# Minibinder design against an Actinomadura head-tail adaptor protein

Target, the head-tail adaptor protein (possibly a single domain of it): MGNPVGAVMGLLAATLGPDSLTVIQPGPTDAHGDPAGPDARALVAGCQVQPAGSTENNDSGDTVTTRMRVYAPAYAPVTATSRIEWNTLPWDVEGEPQVWPGPTGAPHHMEFVIVRTTG

Starting minibinder: SLPFFNPENITEEDFKYLVKAIRELLKEFPNLSKQQKLFIISMLEVFSEKLKDTMKDKDILKMAKEIIEELRR

Backbone model:
Amino acid sequence: MGNPVGAVMGLLAATLGPDSLTVIQPGPTDAHGDPAGPDARALVAGCQVQPAGSTENNDSGDTVTTRMRVYAPAYAPVTATSRIEWNTLPWDVEGEPQVWPGPTGAPHHMEFVIVRTTG
Amino acid sequence: SLPFFNPENITEEDFKYLVKAIRELLKEFPNLSKQQKLFIISMLEVFSEKLKDTMKDKDILKMAKEIIEELRR
């Protein structure tokens, strides 16, 4: 018995899906814009990654843009400048991640689009 | 009752509560799934990184690292 254990079990039950991704934050820069440290990497579990609307630039296969919508826990450290590793591939964040409130009005999850262009 | 719902503004007290709650959960439920373990690991790592330079209670950061190591075994 204990409200703390129940609270964590509630969090585990509220995971959005089975996907894990790595969030890569650009390292710090100095006052001149030069790198001042390494990129940071964080694993985020409990995500769901789904196909997003596609945009085809070329039927010949010269350039293919693939978009995926990501639902992540609200604690995910994703910003518009983040890079994502998922499915063993590198992805860019498109636009600004959006944090959505739950029934209580508190942050519940984060939603963003990742994009990969090949060609 | 769920103090970690504001990840941009997690406080030391919220993190302390979370770490201790996870410790108690692991005593009651020693057979978490791999996915549940990864979720706990990722959450603790993200919050530990956010608080590493500002958190005064270093024992909580150490406890979080110990939990992470236990779950990765």

All structures and binding changes here come from a computational model, not from measurement.

## 1. Q35K and F39M

The first template is the starting design. In its second helix, Gln35 hydrogen-bonds to the backbone of target Pro18, and Phe39 lies against target Leu12, Thr15, Ala45, Gly46, Pro73 and Tyr75. When Q35K and F39M are introduced, predicted binding declines. The variant has no reliable pose, and this step alone cannot separate the replacements. The template stays.

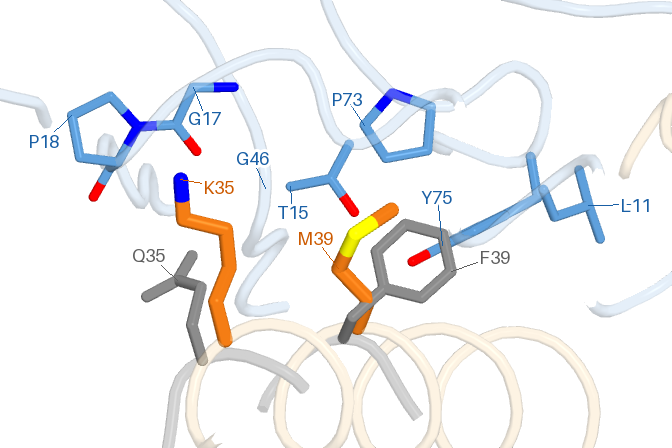
Q35K and F39M near target Thr15, Pro18 and Tyr75, with old side chains gray, new ones orange and target residues blue. In every panel, a dashed line is a polar contact in that particular model; the text counts only contacts that most of the models share.

## 2. Q36W and S42W

Binder Gln36 grazes target Leu12, while Ser42 touches target Val44 and hydrogen-bonds to Tyr75 and the Ala45 backbone. With Q36W and S42W, the binder is expected to bind less tightly. Its placement becomes uncertain. Tryptophan cannot reproduce serine's close hydrogen bonds and may crowd the site, though either replacement could be responsible. Neither is kept.

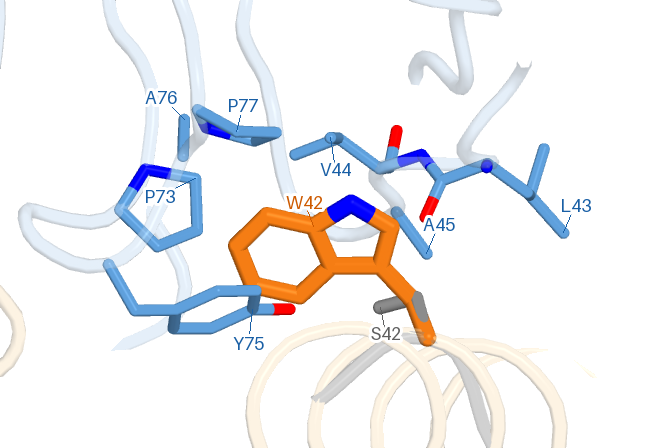
S42W laid onto the template's pose, near target Val44, Ala45 and Tyr75.

## 3. Q35N

Binder Gln35 rests against target Pro18 and bonds to its backbone. With Q35N applied, binding is presumably maintained. The shorter amide only brushes Pro18, while binder Phe4 picks up target Ala7. The lost hydrogen bond seems dispensable, or is offset by that gain. The template keeps Gln35.

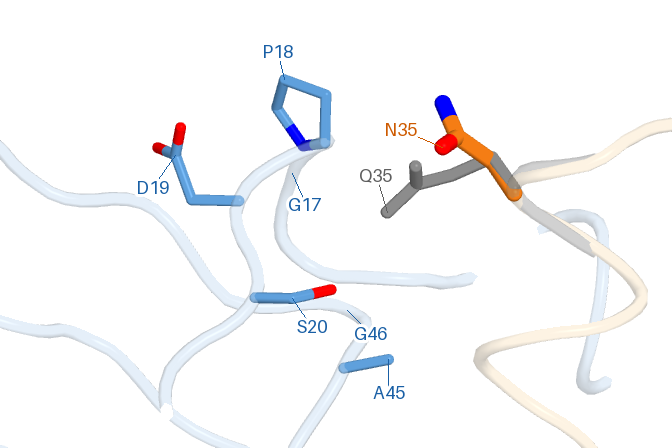
Q35N beside target Gly17, Pro18 and Asp19.

## 4. L38V

Leu38, in the binder's second helix, lightly touches target strand residues Ser20, Leu43 and Ala45. Relative to the template, L38V makes a poorer predicted binder, with no dependable pose. Such light contacts hardly explain the loss, but valine's shorter reach and weaker helix preference may both count. Leu38 stays.

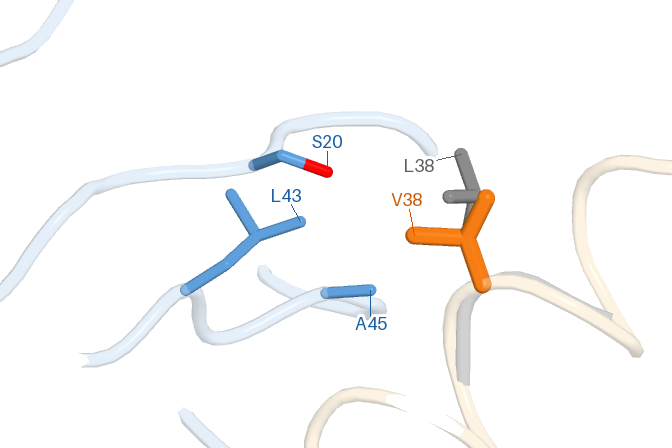
L38V facing target Ser20, Leu43 and Ala45.

## 5. I40W

Binder Ile40 sits against Leu12 of the target helix. What is modeled here is I40W, and it appears to impair binding. The model cannot settle on a pose, plausibly because the indole is too large for the space between the helices. The replacement is dropped.

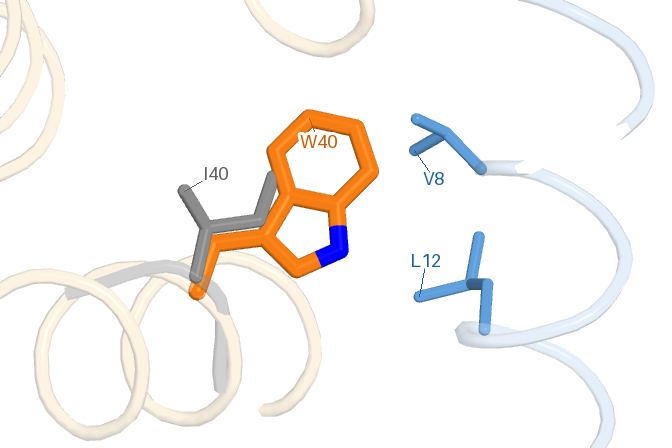
I40W near target Val8 and Leu12.

## 6. I22G and M43F

Ile22, in the binder's first helix, contacts target Val8, and Met43, in the second, touches target Leu11 and Tyr75. I22G with M43F: a worse binder by prediction. No trustworthy pose emerges. Glycine removes a hydrophobic contact and may loosen the helix, while a rigid ring may fit less well than methionine; either could account for the result. The template is unchanged.

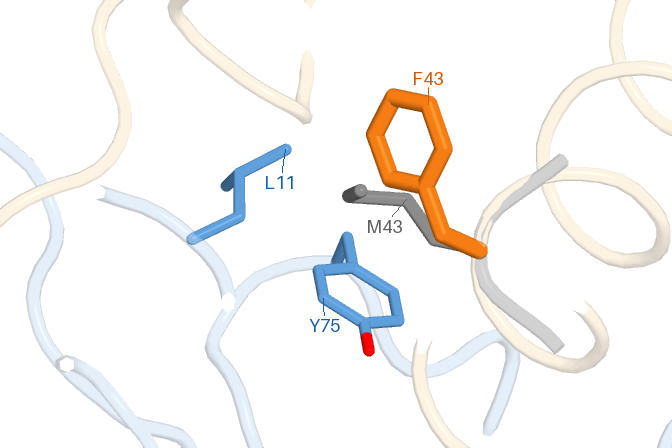
M43F with target Leu11 and Tyr75.

## 7. I22T

I22T changes only the binder's Ile22, the neighbor of target Val8. When it is introduced into the template, predicted binding holds steady. Threonine retains a faint touch on Val8, suggesting that a smaller branched side chain suffices here. With no gain, Ile22 stays.

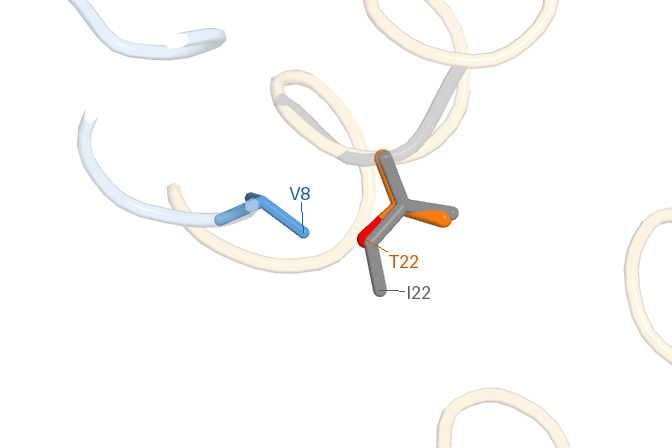
I22T next to target Val8.

## 8. F39M

Binder Phe39 spans target Leu12, Thr15, Ala45, Gly46, Pro73 and Tyr75. With F39M alone, the binder is expected to bind more tightly. Methionine gives up Pro73 and Tyr75 but keeps the rest. Binder Gln35 gains a hydrogen bond to the target's Gly17 backbone, and Gln36 closes onto Leu12.

A flexible side chain probably lets the helix seat better than the ring does. The result also points to Q35K as the liability in step 1. This variant becomes the template.

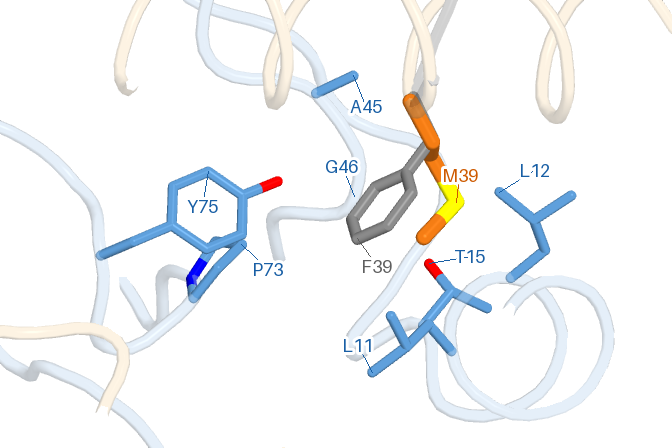
F39M among target Leu12, Thr15, Ala45, Gly46 and Tyr75.

## 9. N6L and Q36F

Asn6, in the binder's N-terminal loop, skims target Pro107, and Gln36 now rests on target Leu12. With N6L and Q36F applied, binding is presumably much reduced, and the pose is unresolved. Both variants with an aromatic at position 36 lose ground, which hints at crowding, but each carries a second replacement. The template stands.

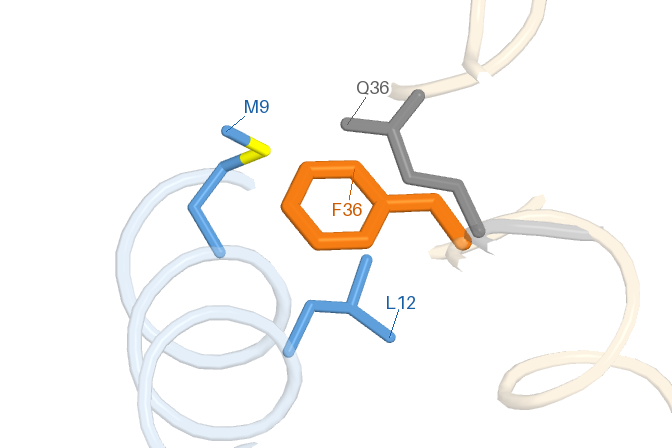
Q36F near target Met9 and Leu12.

## 10. I40M and E45L

Binder Ile40 contacts target Leu12, and Glu45 hydrogen-bonds to the backbone of target Leu43. Relative to the template, I40M with E45L makes a far poorer predicted binder. No convincing pose is found. Leucine's side chain cannot hydrogen-bond to the strand, and methionine may fit Leu12 less well, but their shares are unknown. Both are discarded.

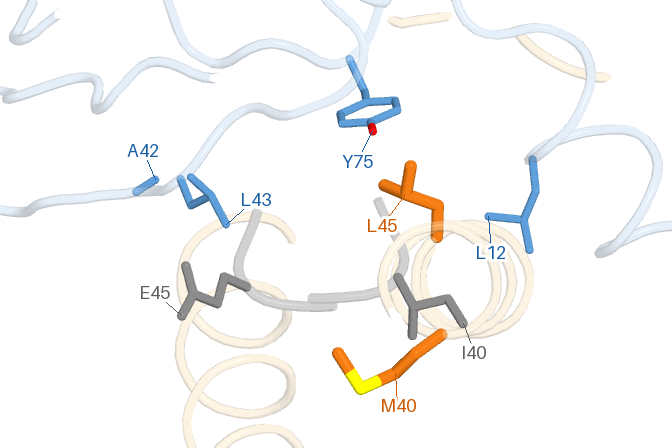
I40M and E45L laid onto the template's pose, near target Leu12, Ala42 and Leu43.

## 11. A21G

Ala21, in the binder's first helix, meets Pro4 near the start of the target helix. The modeled replacement is A21G, and it appears to enhance binding greatly. Glycine sits lightly against target Pro4, Val5 and Val8. Binder Phe4 gains target Ala7 and Leu11, and Glu28 takes over from Phe29 against target Val5.

Glycine usually costs helix stability, but here removing a methyl group may let the two helices nest more closely. A21G joins the template.

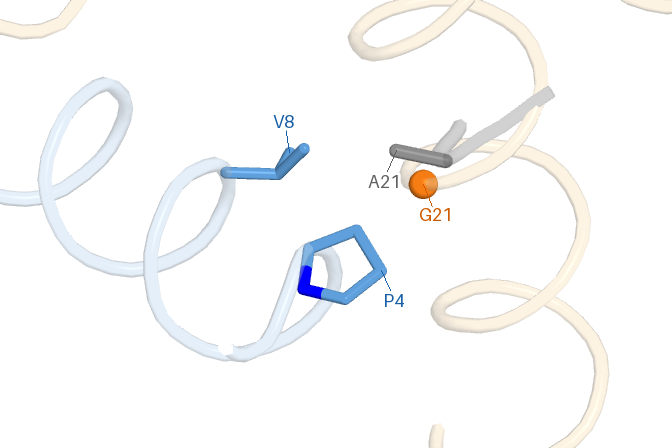
A21G opposite target Pro4 and Val8.

## 12. P7F and Q35K

Binder Pro7 touches target loop residues Ala74, Tyr75 and Pro107, while Gln35 contacts target Pro18 and bonds to the Gly17 backbone. P7F with Q35K: a much worse binder in the model. The docking is uncertain. As in step 1, lysine may suit this loop less well than a neutral amide, though P7F could also contribute. Neither is carried forward.

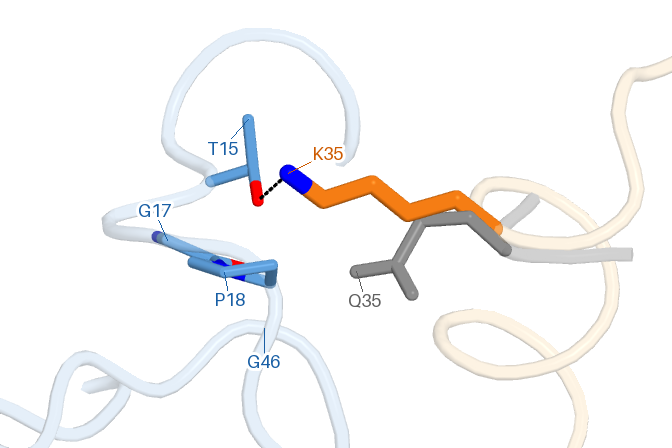
Q35K near target Thr15, Gly17 and Pro18.

## 13. E24R

Glu24, in the binder's first helix, just reaches target Val5. When E24R is introduced, computed binding stays about level. Arginine leans on Val5 while binder Glu28 lets go of it, so one contact seems to substitute for another, and the charge reversal appears to matter little. Glu24 remains.

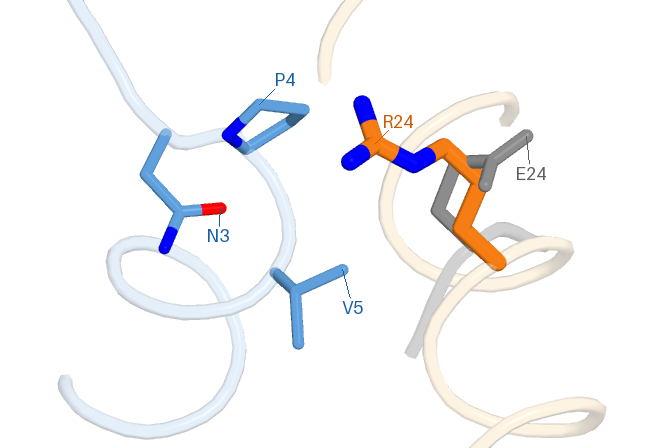
E24R beside target Asn3, Pro4 and Val5.

## 14. P7F

Binder Pro7 nestles among target Ala74, Tyr75 and Pro107. With P7F alone, the binder is expected to bind less tightly. The ring reaches Leu11 and Tyr75 but leaves Ala74 and Pro107. Binder Phe4 also loses target Leu11, Glu8 loses Pro107, and Glu28 loses Val5.

Compact, rigid proline probably holds the loop in a shape that serves its neighbors. The loss is smaller than in step 12, again implicating Q35K. Pro7 is retained.

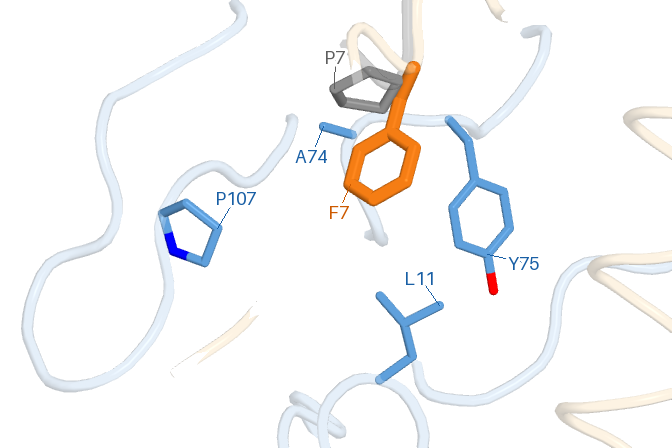
P7F among target Leu11, Ala74, Tyr75 and Pro107.

## 15. E8A

Glu8, in the binder's N-terminal loop, lies against target Val99 and Pro107. With E8A applied, binding is presumably preserved. Alanine touches only Pro107, which binder Pro7 now releases. These peripheral contacts seem to contribute little, and the template does not change.

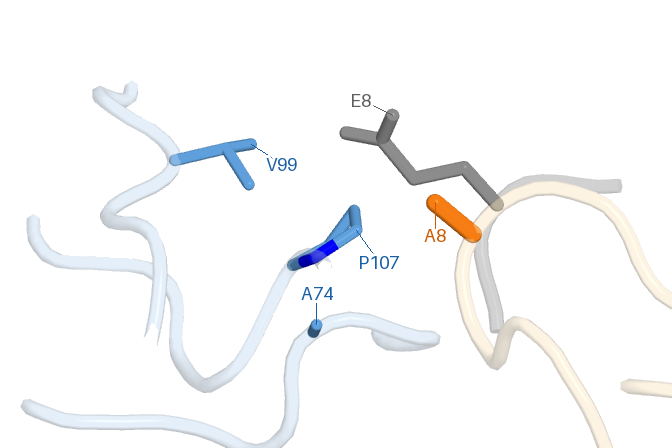
E8A near target Val99 and Pro107.

## 16. L2P and E49N

Binder Leu2 glances off target Leu11 and His108, and Glu49, in the second helix, has no lasting target contact. Relative to the template, L2P with E49N makes a better predicted binder. Pro2 has no stable partner, but Asn49 hydrogen-bonds to the backbone of target Arg41. Binder Leu38 and Ile41 both settle on target Leu43, Phe5 gains Tyr75, and Met39 loses Ala45.

The new bond may draw the helix along the target strand, although proline could also help by stiffening the N-terminus. Neither is tested alone, and both enter the template.

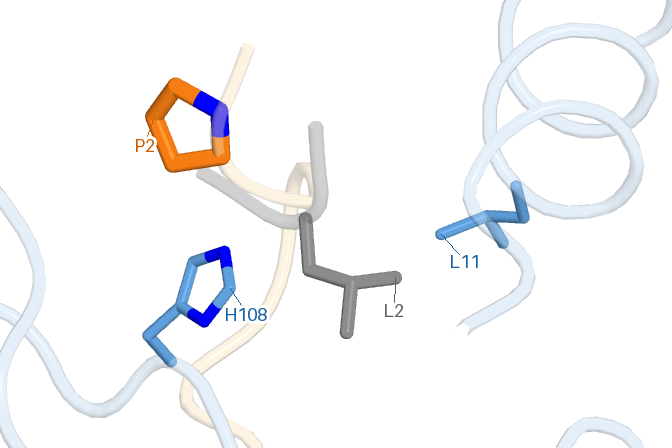
L2P with target Leu11 and His108.

## 17. F4Q

Phe4, in the binder's N-terminal loop, covers target Ala7 and Leu11. The model takes F4Q, which appears to weaken binding. Glutamine finds no consistent contact. Binder Phe5 shifts from target Tyr75 to Ala7, and Glu8 loses Pro107. Binder Tyr17 bonds to the target's Asn3 backbone and Met39 regains Ala45, but these gains seem insufficient to replace a ring on a nonpolar patch. Phe4 stays.

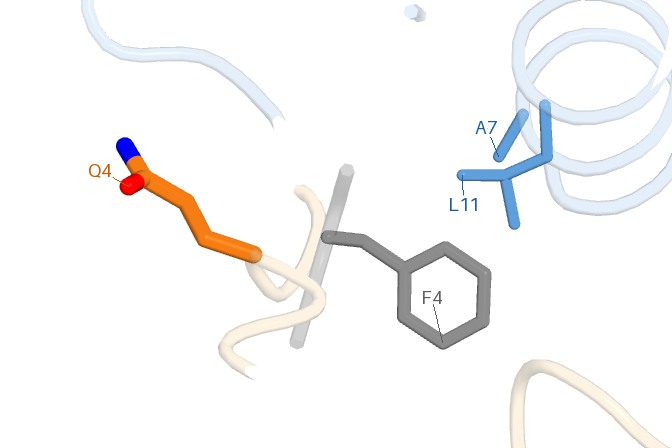
F4Q facing target Ala7 and Leu11.

## The best design

The template from step 16 is best overall, carrying L2P, A21G, F39M and E49N. It is predicted to bind far better than the starting design, and its modeled interface is confident.

Final minibinder: SPPFFNPENITEEDFKYLVKGIRELLKEFPNLSKQQKLMIISMLEVFSNKLKDTMKDKDILKMAKEIIEELRR

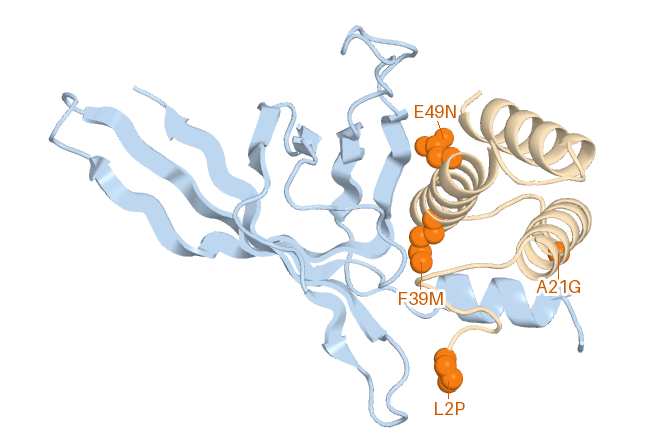
The final complex, with the target pale blue, the binder pale orange and the side chains changed by L2P, A21G, F39M and E49N as orange spheres.

## What the target wants

The predictions favor closely fitted hydrophobic cover on the target helix from Pro4 to Leu12. Binder Phe4 covers Ala7 and Leu11, Leu25 meets Val5, Val8 and Met9, and Met39 and Ile40 share Leu12. Smaller can be better: glycine outperforms alanine at binder position 21, and methionine outperforms phenylalanine at 39.

Target Tyr75 gathers further nonpolar side chains, namely binder Phe5, Pro7, Met43, Val46 and Phe47, of which only Pro7 is tested alone. Along the target strand from Arg41 to Ala45, the favored design offers backbone hydrogen bonds from binder Ser42, Glu45 and Asn49, with Leu38 and Ile41 against target Leu43. Binder position 35 appears to suit a neutral amide, while 8, 22 and 24 each tolerate the one replacement tried alone.

The predictions argue against large rings at binder positions 7 and 40, glutamine at 4, valine at 38 and probably lysine at 35. Aromatics at 36, 42 and 43, glycine at 22, leucine at 6 or 45 and methionine at 40 are suspect, but appear only in paired replacements.